# Reshaping a minibinder against a PadR family regulator

The target is a PadR family transcriptional regulator from Mycoplasmatota, possibly just one domain of it.

Target sequence: MNTQMKKGIVELCIMKLIQHKKSSTFEILSKMKNLEVSENTIYPILRRLYSDGFLKQEKANNEVGAPRKYYDLTDRGLEQLNLLMGEWEEFTHSVNQILKGENHE

Starting minibinder, 74 residues: QSSGETRAELRERVRREADEARSLYRASGSRDPDIAELINDMVAEFDSRGDSLTDDILDAMADFAMNIIRRVLQ

Here is the predicted structure of the unmutated complex.
Amino acid sequence: MNTQMKKGIVELCIMKLIQHKKSSTFEILSKMKNLEVSENTIYPILRRLYSDGFLKQEKANNEVGAPRKYYDLTDRGLEQLNLLMGEWEEFTHSVNQILKGENHE
Amino acid sequence: QSSGETRAELRERVRREADEARSLYRASGSRDPDIAELINDMVAEFDSRGDSLTDDILDAMADFAMNIIRRVLQ
């Protein structure tokens, strides 16, 4: 799968993971391990999602050192995720029909 | 994860690797703001969660830390 196609799928996965549970970068990296994506792919996507207003950053205070940072979806982010999920479900359904020869009524 | 290593031993090793990555990156003169922020995020999460970090998060941190160390030492 080429890099451009993979980035779109990776973005969807990242947003879905964050919807399930607000997450730090390293929590996201750990969950994405099986897709063979690295921080070089994931962190630029997080930055873009944040700058585009789909994510917000939250901080947890530490007694010592810098605050722990994690991401959550904004309302715009949730709306975008729901749209992308619907498009993905329609796309994969159509692809599966072709690949398996089903639903040719 | 690794054979015979306890969670406490894994956490201590990954903390050492994270601190080493931070030290080496700072000494290298590299100024990539994305890498610097990721290093800071890693250390902050360690300081916040310590004992509650799961093995899979520790493995992700170790992978990142070792990538930085290897890159700097090239």

The binder rests on its second and third helices. Its Met42, Met61 and Phe64 gather around the target's Phe26, while acidic residues along helix 2 pair with the target's Arg47, Arg68 and Lys69.

All structures and outcomes here come from computation, with no binding measured. Each design makes one or two replacements in the parent, the best binder so far, and is compared with it.

## Arg49→Asn and Ile57→Tyr

Binder Arg49 forms a salt bridge with target Glu27 and lies against target Arg68; binder Ile57 also touches that glutamate. Bearing both replacements, the binder is predicted to bind far less strongly. No reliable pose emerges, so the lost charge and added bulk are both only suspects.

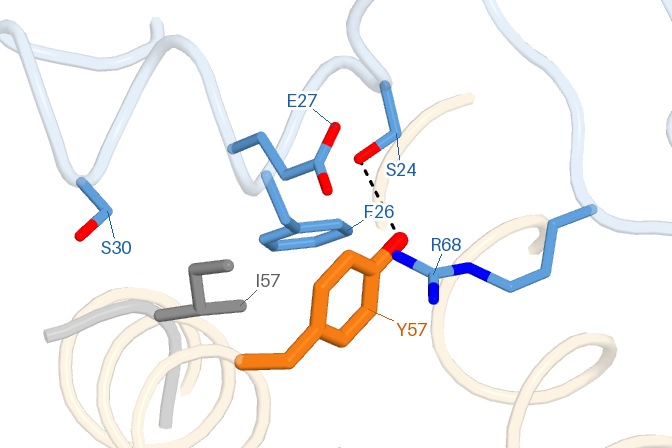
Ile57→Tyr near target Phe26, Glu27 and Ser30, with the old side chain gray, the new one orange and target residues blue. These views use one predicted model apiece and draw its polar contacts as dashes; the text goes by what most predictions agree on, which may be fewer bonds.

## Asp41→Thr

Asp41, on helix 2, pairs with the target's Lys69. In this model, threonine appears to leave the binder much worse at binding. It trades the salt bridge for contact with target Phe26, and its short, branched side chain may suit this spot poorly.

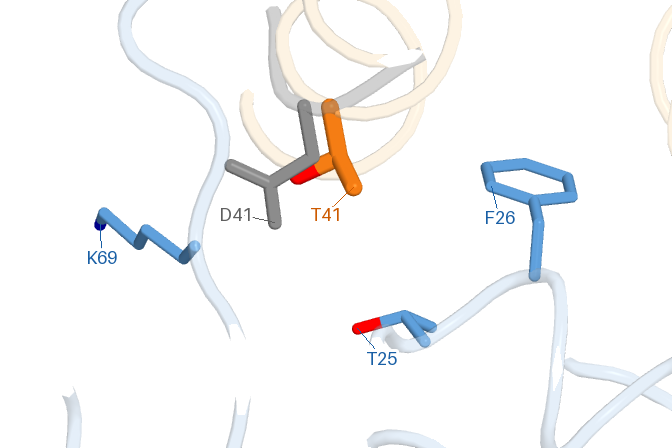
Asp41→Thr with target Thr25, Phe26 and Lys69.

## Ile57→Gln

Ile57, on helix 3, leans on the target's Glu27. The variant's predicted affinity decreases. Glutamine only grazes target Phe26, Glu27 and Ser30, suggesting that a long, flexible polar chain fills the space less well.

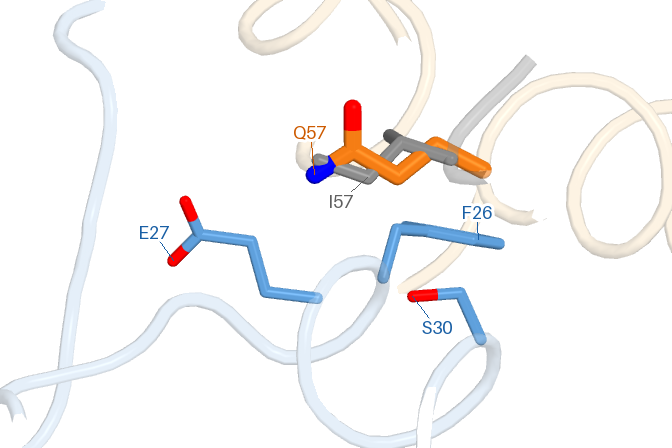
Ile57→Gln with target Phe26, Glu27 and Ser30.

## Leu38→Met and Ile57→Val

Leu38 sits against the target's Thr25, Glu39 and Tyr43, and Ile57 against its Glu27. The computed verdict: probably a better binder. Met38 exchanges Thr25 for the target's Phe26, while the smaller Val57 keeps its contact. Flexible methionine may settle well against the ring, though either replacement could be responsible. Both carry forward.

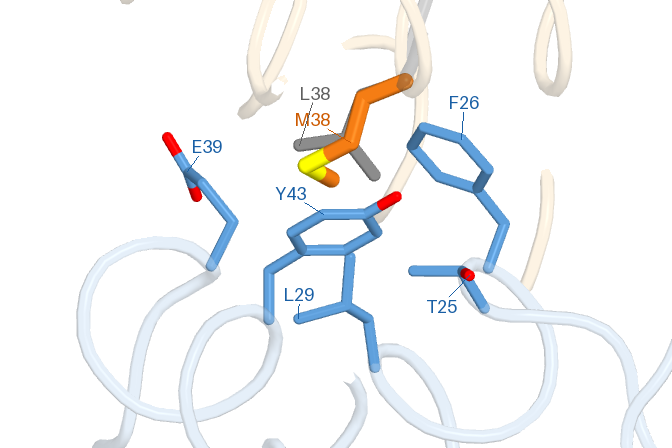
Leu38→Met with target Thr25, Phe26, Glu39 and Tyr43.

## Asp59→Thr and Phe64→Leu

On helix 3, Asp59 brushes the target's Lys33, and Phe64 meets its Phe26 and Glu39. Here, predicted binding is sharply down. Thr59 remains peripheral. Leu64 keeps both contacts and adds target Tyr43, but binder Met38 leaves target Phe26. Losing the aromatic ring may disturb this cluster.

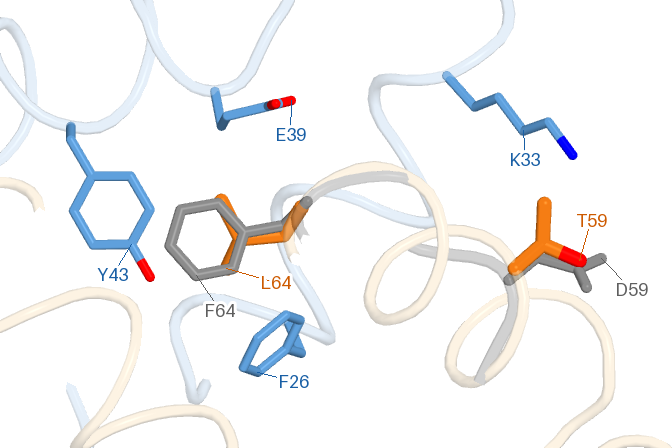
Phe64→Leu and Asp59→Thr with target Phe26, Lys33, Glu39 and Tyr43.

## Met38→Leu and Phe64→Gln

Both old residues touch the target's Phe26 and Glu39, and Met38 also reaches its Tyr43. This variant is expected to bind far more weakly than the parent. Leu38 keeps only Tyr43, Gln64 adds target Leu29, and binder Arg49 loses its salt bridge. A polar amide is plausibly a poor substitute for phenylalanine, but the reversion at 38 may contribute.

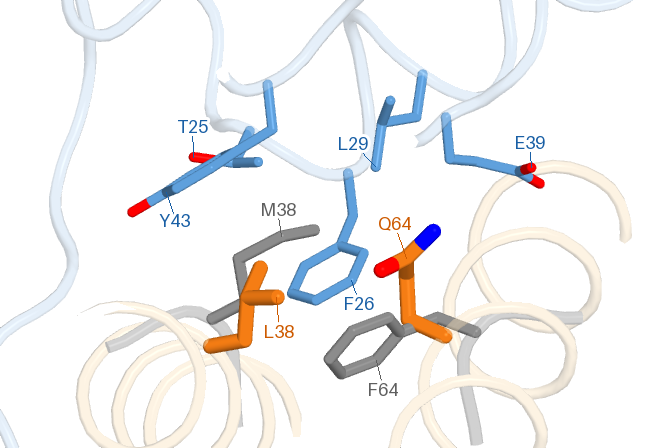
Met38→Leu and Phe64→Gln with target Phe26, Leu29, Glu39 and Tyr43.

## Asp41→Asn and Ser48→Ala

Asp41 pairs with target Lys69; in this parent, Ser48 hydrogen-bonds to target Asn62 and touches target Arg68. With both replaced, modelled binding weakens. Asn41 only skims the target's Thr25 and Lys69, and Ala48 keeps just Arg68. Two polar interactions vanish together, so neither loss can be singled out.

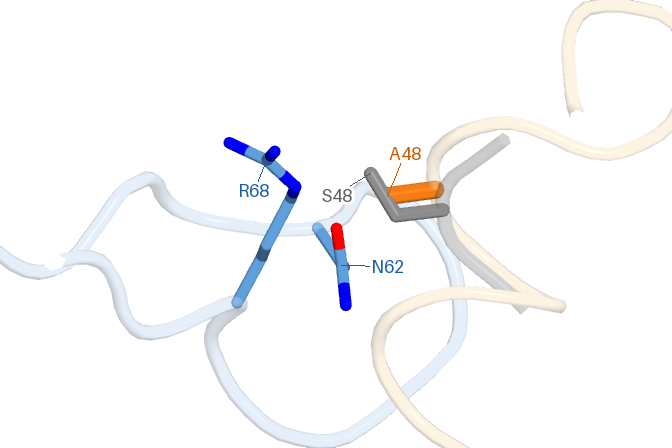
Ser48→Ala with target Asn62 and Arg68.

## Ala44→Leu and Asp47→Arg

Both face a target loop, Ala44 against its Ala66 and Asp47 just reaching its Val64. The pair appears to make a worse binder in the model. Leu44 still touches Ala66, Arg47 finds no lasting partner, and binder Ser48 loses its hydrogen bond. Larger side chains may crowd the loop.

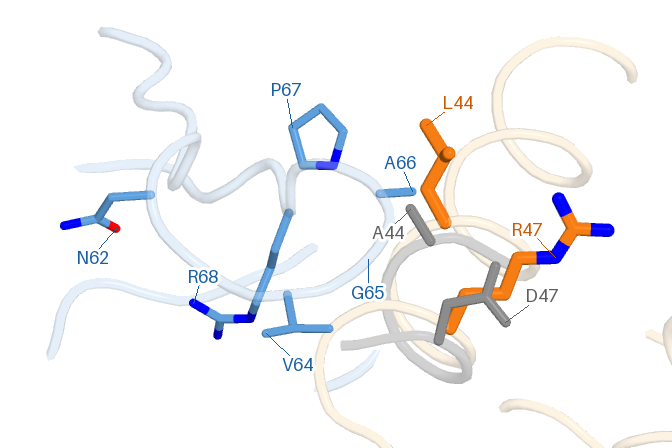
Ala44→Leu and Asp47→Arg beside target Asn62, Val64, Ala66 and Arg68.

## Ser48→Gly

Ser48 contacts the target's Asn62 and Arg68 from helix 2. The variant's computed affinity increases. Glycine hardly touches either, so the contacts do not explain the gain, although serine's hydrogen bond is evidently dispensable. Gly48 joins the parent.

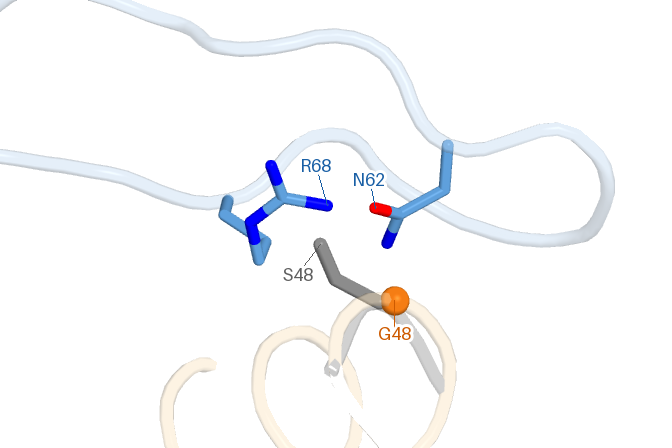
Ser48→Gly with target Asn62 and Arg68.

## Met61→Ile

Met61 rests on the target's Phe26. The prediction: probably a worse binder. Isoleucine still touches the ring, but contacts shift along helix 2, where Ala44 loses its backbone hydrogen bond to target Asn62. The branched side chain may alter how the binder seats.

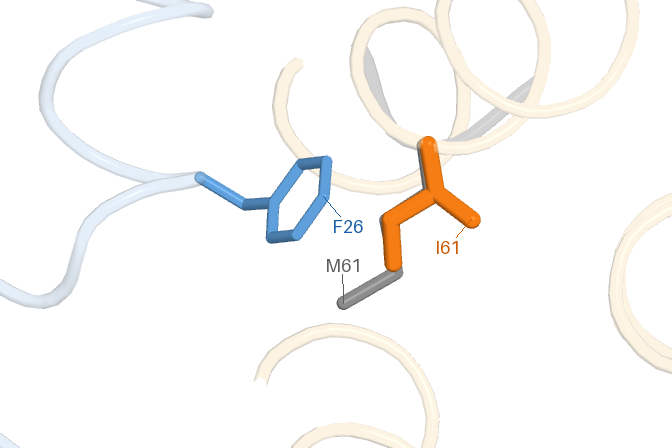
Met61→Ile with target Phe26.

## Asp41→Met and Asn67→Thr

Asp41 bridges to target Lys69, and Asn67, on helix 3, hydrogen-bonds to target Glu39. The model's call is that binding falls steeply. Thr67 preserves its bond, while Met41 lies against the target's Thr25, Phe26 and Tyr43. Binder Asp34, Met38 and Ala44 each lose a contact, so methionine may be displacing its neighbours, though it is not tested alone.

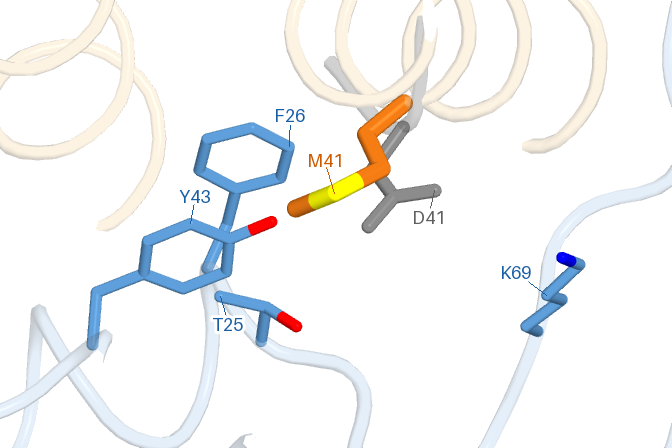
Asp41→Met with target Thr25, Phe26, Tyr43 and Lys69.

## Asp41→Gln

This design again replaces the aspartate paired with target Lys69. It is predicted to bind about as strongly as the parent, which keeps Asp41. Glutamine hydrogen-bonds to target Thr25, which may compensate for the salt bridge. A negative charge is apparently not essential here.

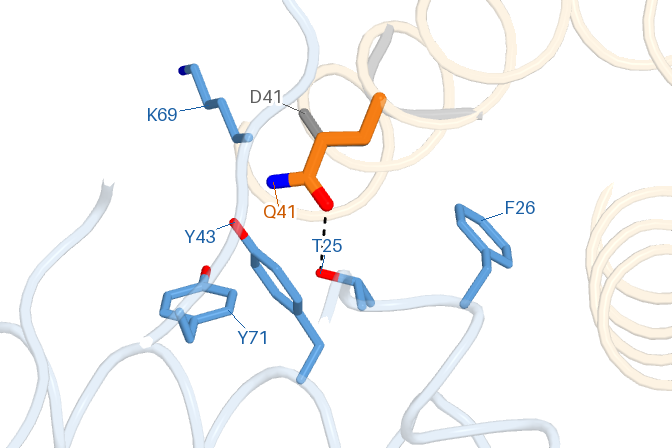
Asp41→Gln with target Thr25, Phe26, Tyr43 and Lys69.

## Glu45→Asp and Met61→Ile

Glu45 hydrogen-bonds to target Ser24 and touches target Arg68, close to the target's like-charged Glu27. Met61 meets target Phe26. Carrying this pair, the binder is expected to bind less strongly. Asp45 gives up Ser24 for a salt bridge with Arg68, and Ile61 stays on the ring. Isoleucine is unfavorable alone, so aspartate's own effect is unclear.

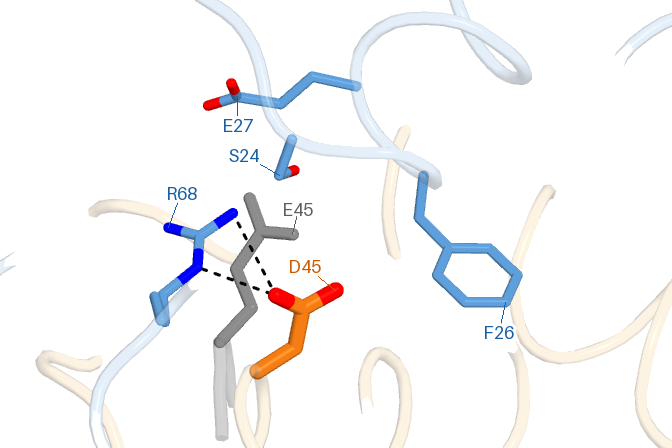
Glu45→Asp with target Ser24, Phe26, Glu27 and Arg68.

## Glu37→Asp and Val57→Thr

Glu37 hydrogen-bonds to target Tyr43 and pairs with target Lys69; Val57 now touches the target's Phe26 and Glu27. In the model, these replacements leave binding roughly unchanged, and the parent stays. Asp37 merely rests on Tyr43, and Thr57 keeps Phe26. Threonine's valine-like shape may help, as may a new hydrogen bond from binder Asp41 to target Thr25.

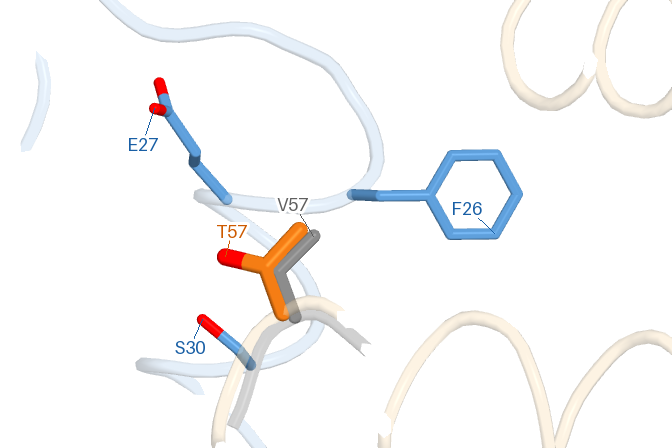
Val57→Thr with target Phe26, Glu27 and Ser30.

## Arg26→Gln and Asp56→Gly

The binder's Arg26, on helix 1, has no stable target contact, and its Asp56 grazes target Ser30. Predicted affinity is about maintained, and neither replacement is kept. Gln26 also finds no partner, while Gly56 makes a backbone hydrogen bond to Ser30. Both original side chains seem to contribute little.

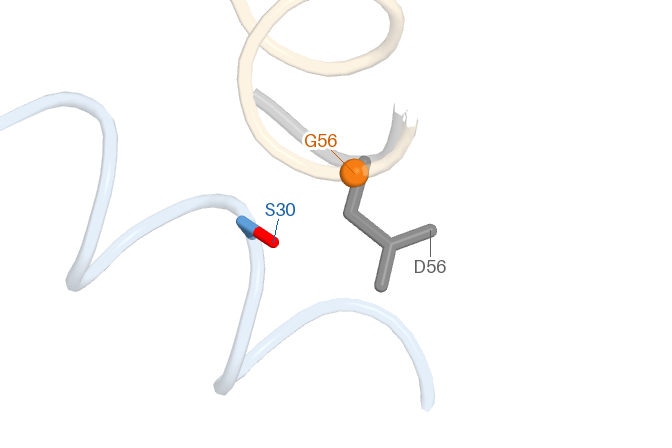
Asp56→Gly with target Ser30.

## Asp56→Tyr and Asn67→Pro

Asp56 sits at the edge of target Ser30, and Asn67 bonds to target Glu39. The computed reading: probably a far worse binder. Tyr56 stays marginal, Pro67 loses the bond, and binder Phe64 comes off target Phe26. Proline is the likelier cause, since it lacks the backbone NH that a helix needs.

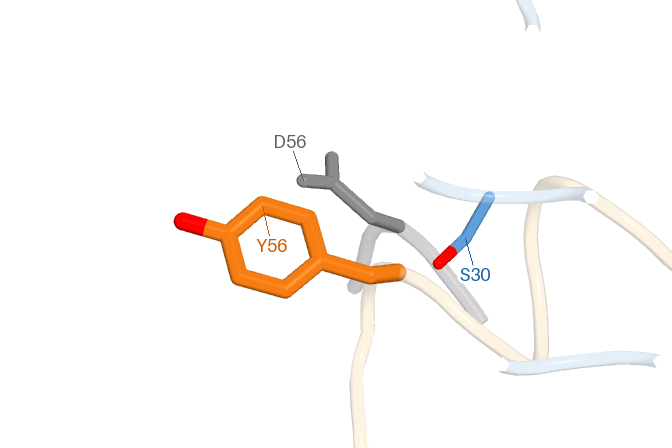
Asp56→Tyr with target Ser30.

## Arg49→Glu and Ala60→His

Arg49 pairs with target Glu27 and touches target Arg68; Ala60 nestles against the target's Leu29 and Ser30. The call here is a large drop in predicted binding. Glu49 loses both partners, and His60 swaps Ser30 for target Phe26. Charge reversal near a glutamate and bulk in a snug spot could each be costly.

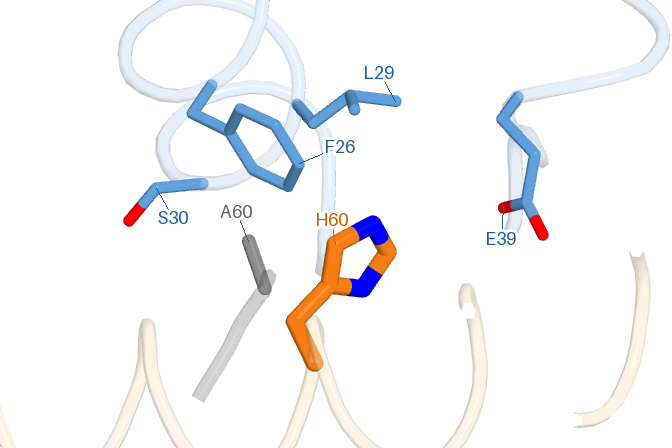
Ala60→His with target Phe26, Leu29, Ser30 and Glu39.

## Val57→Leu

Val57 lies against the target's Phe26 and Glu27. The leucine variant is modelled as binding less strongly than the parent. It keeps both contacts, but binder Ala60 loses target Leu29, suggesting that the longer side chain nudges helix 3 away.

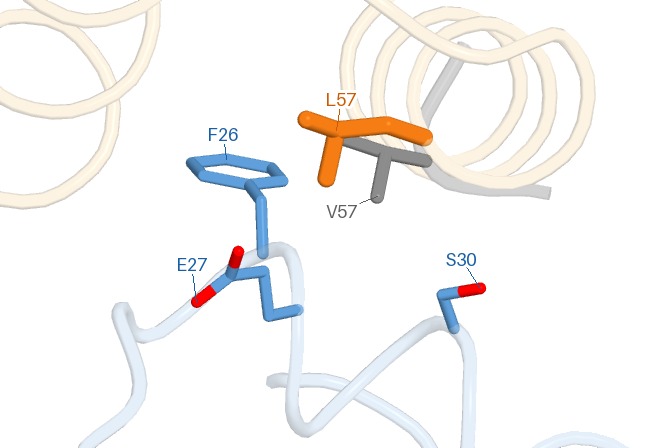
Val57→Leu with target Phe26, Glu27 and Ser30.

## What this target wants

The best design carries Leu38→Met, Ile57→Val and Ser48→Gly. It is predicted to bind far better than the start, with a confidently modelled interface.

Final sequence: QSSGETRAELRERVRREADEARSLYRASGSRDPDIAEMINDMVAEFDGRGDSLTDDVLDAMADFAMNIIRRVLQ

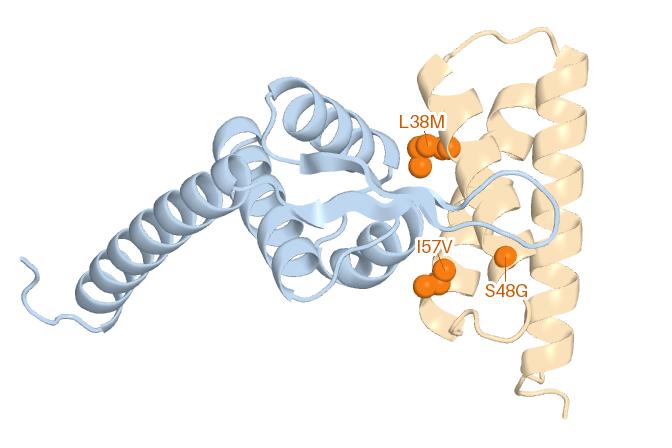
The final complex, target pale blue and binder pale orange, with side chains that differ from the start as orange spheres.

The predictions favor a hydrophobic cluster around the target's Phe26, built from binder Met38, Met42, Met61 and Phe64, although Met42 is never varied. Next to it they favor a small, beta-branched residue at binder position 57, valine or perhaps threonine, and glycine over serine at 48.

Around that core, the best design keeps polar partners: binder Asp34 for target Arg47, Glu37 and Asp41 for target Lys69, Glu45 for target Ser24, Arg49 for target Glu27, and Asn67 for target Glu39. Glutamine can stand in at binder position 41, and aspartate apparently can at 37.

On the binder, the predictions argue against threonine at 41, isoleucine at 61, and glutamine or leucine at 57. With less certainty, because the replacements come in pairs, they also discourage losing Arg49 or the ring of Phe64, enlarging Ala44 or Ala60, and placing methionine at 41 or proline at 67.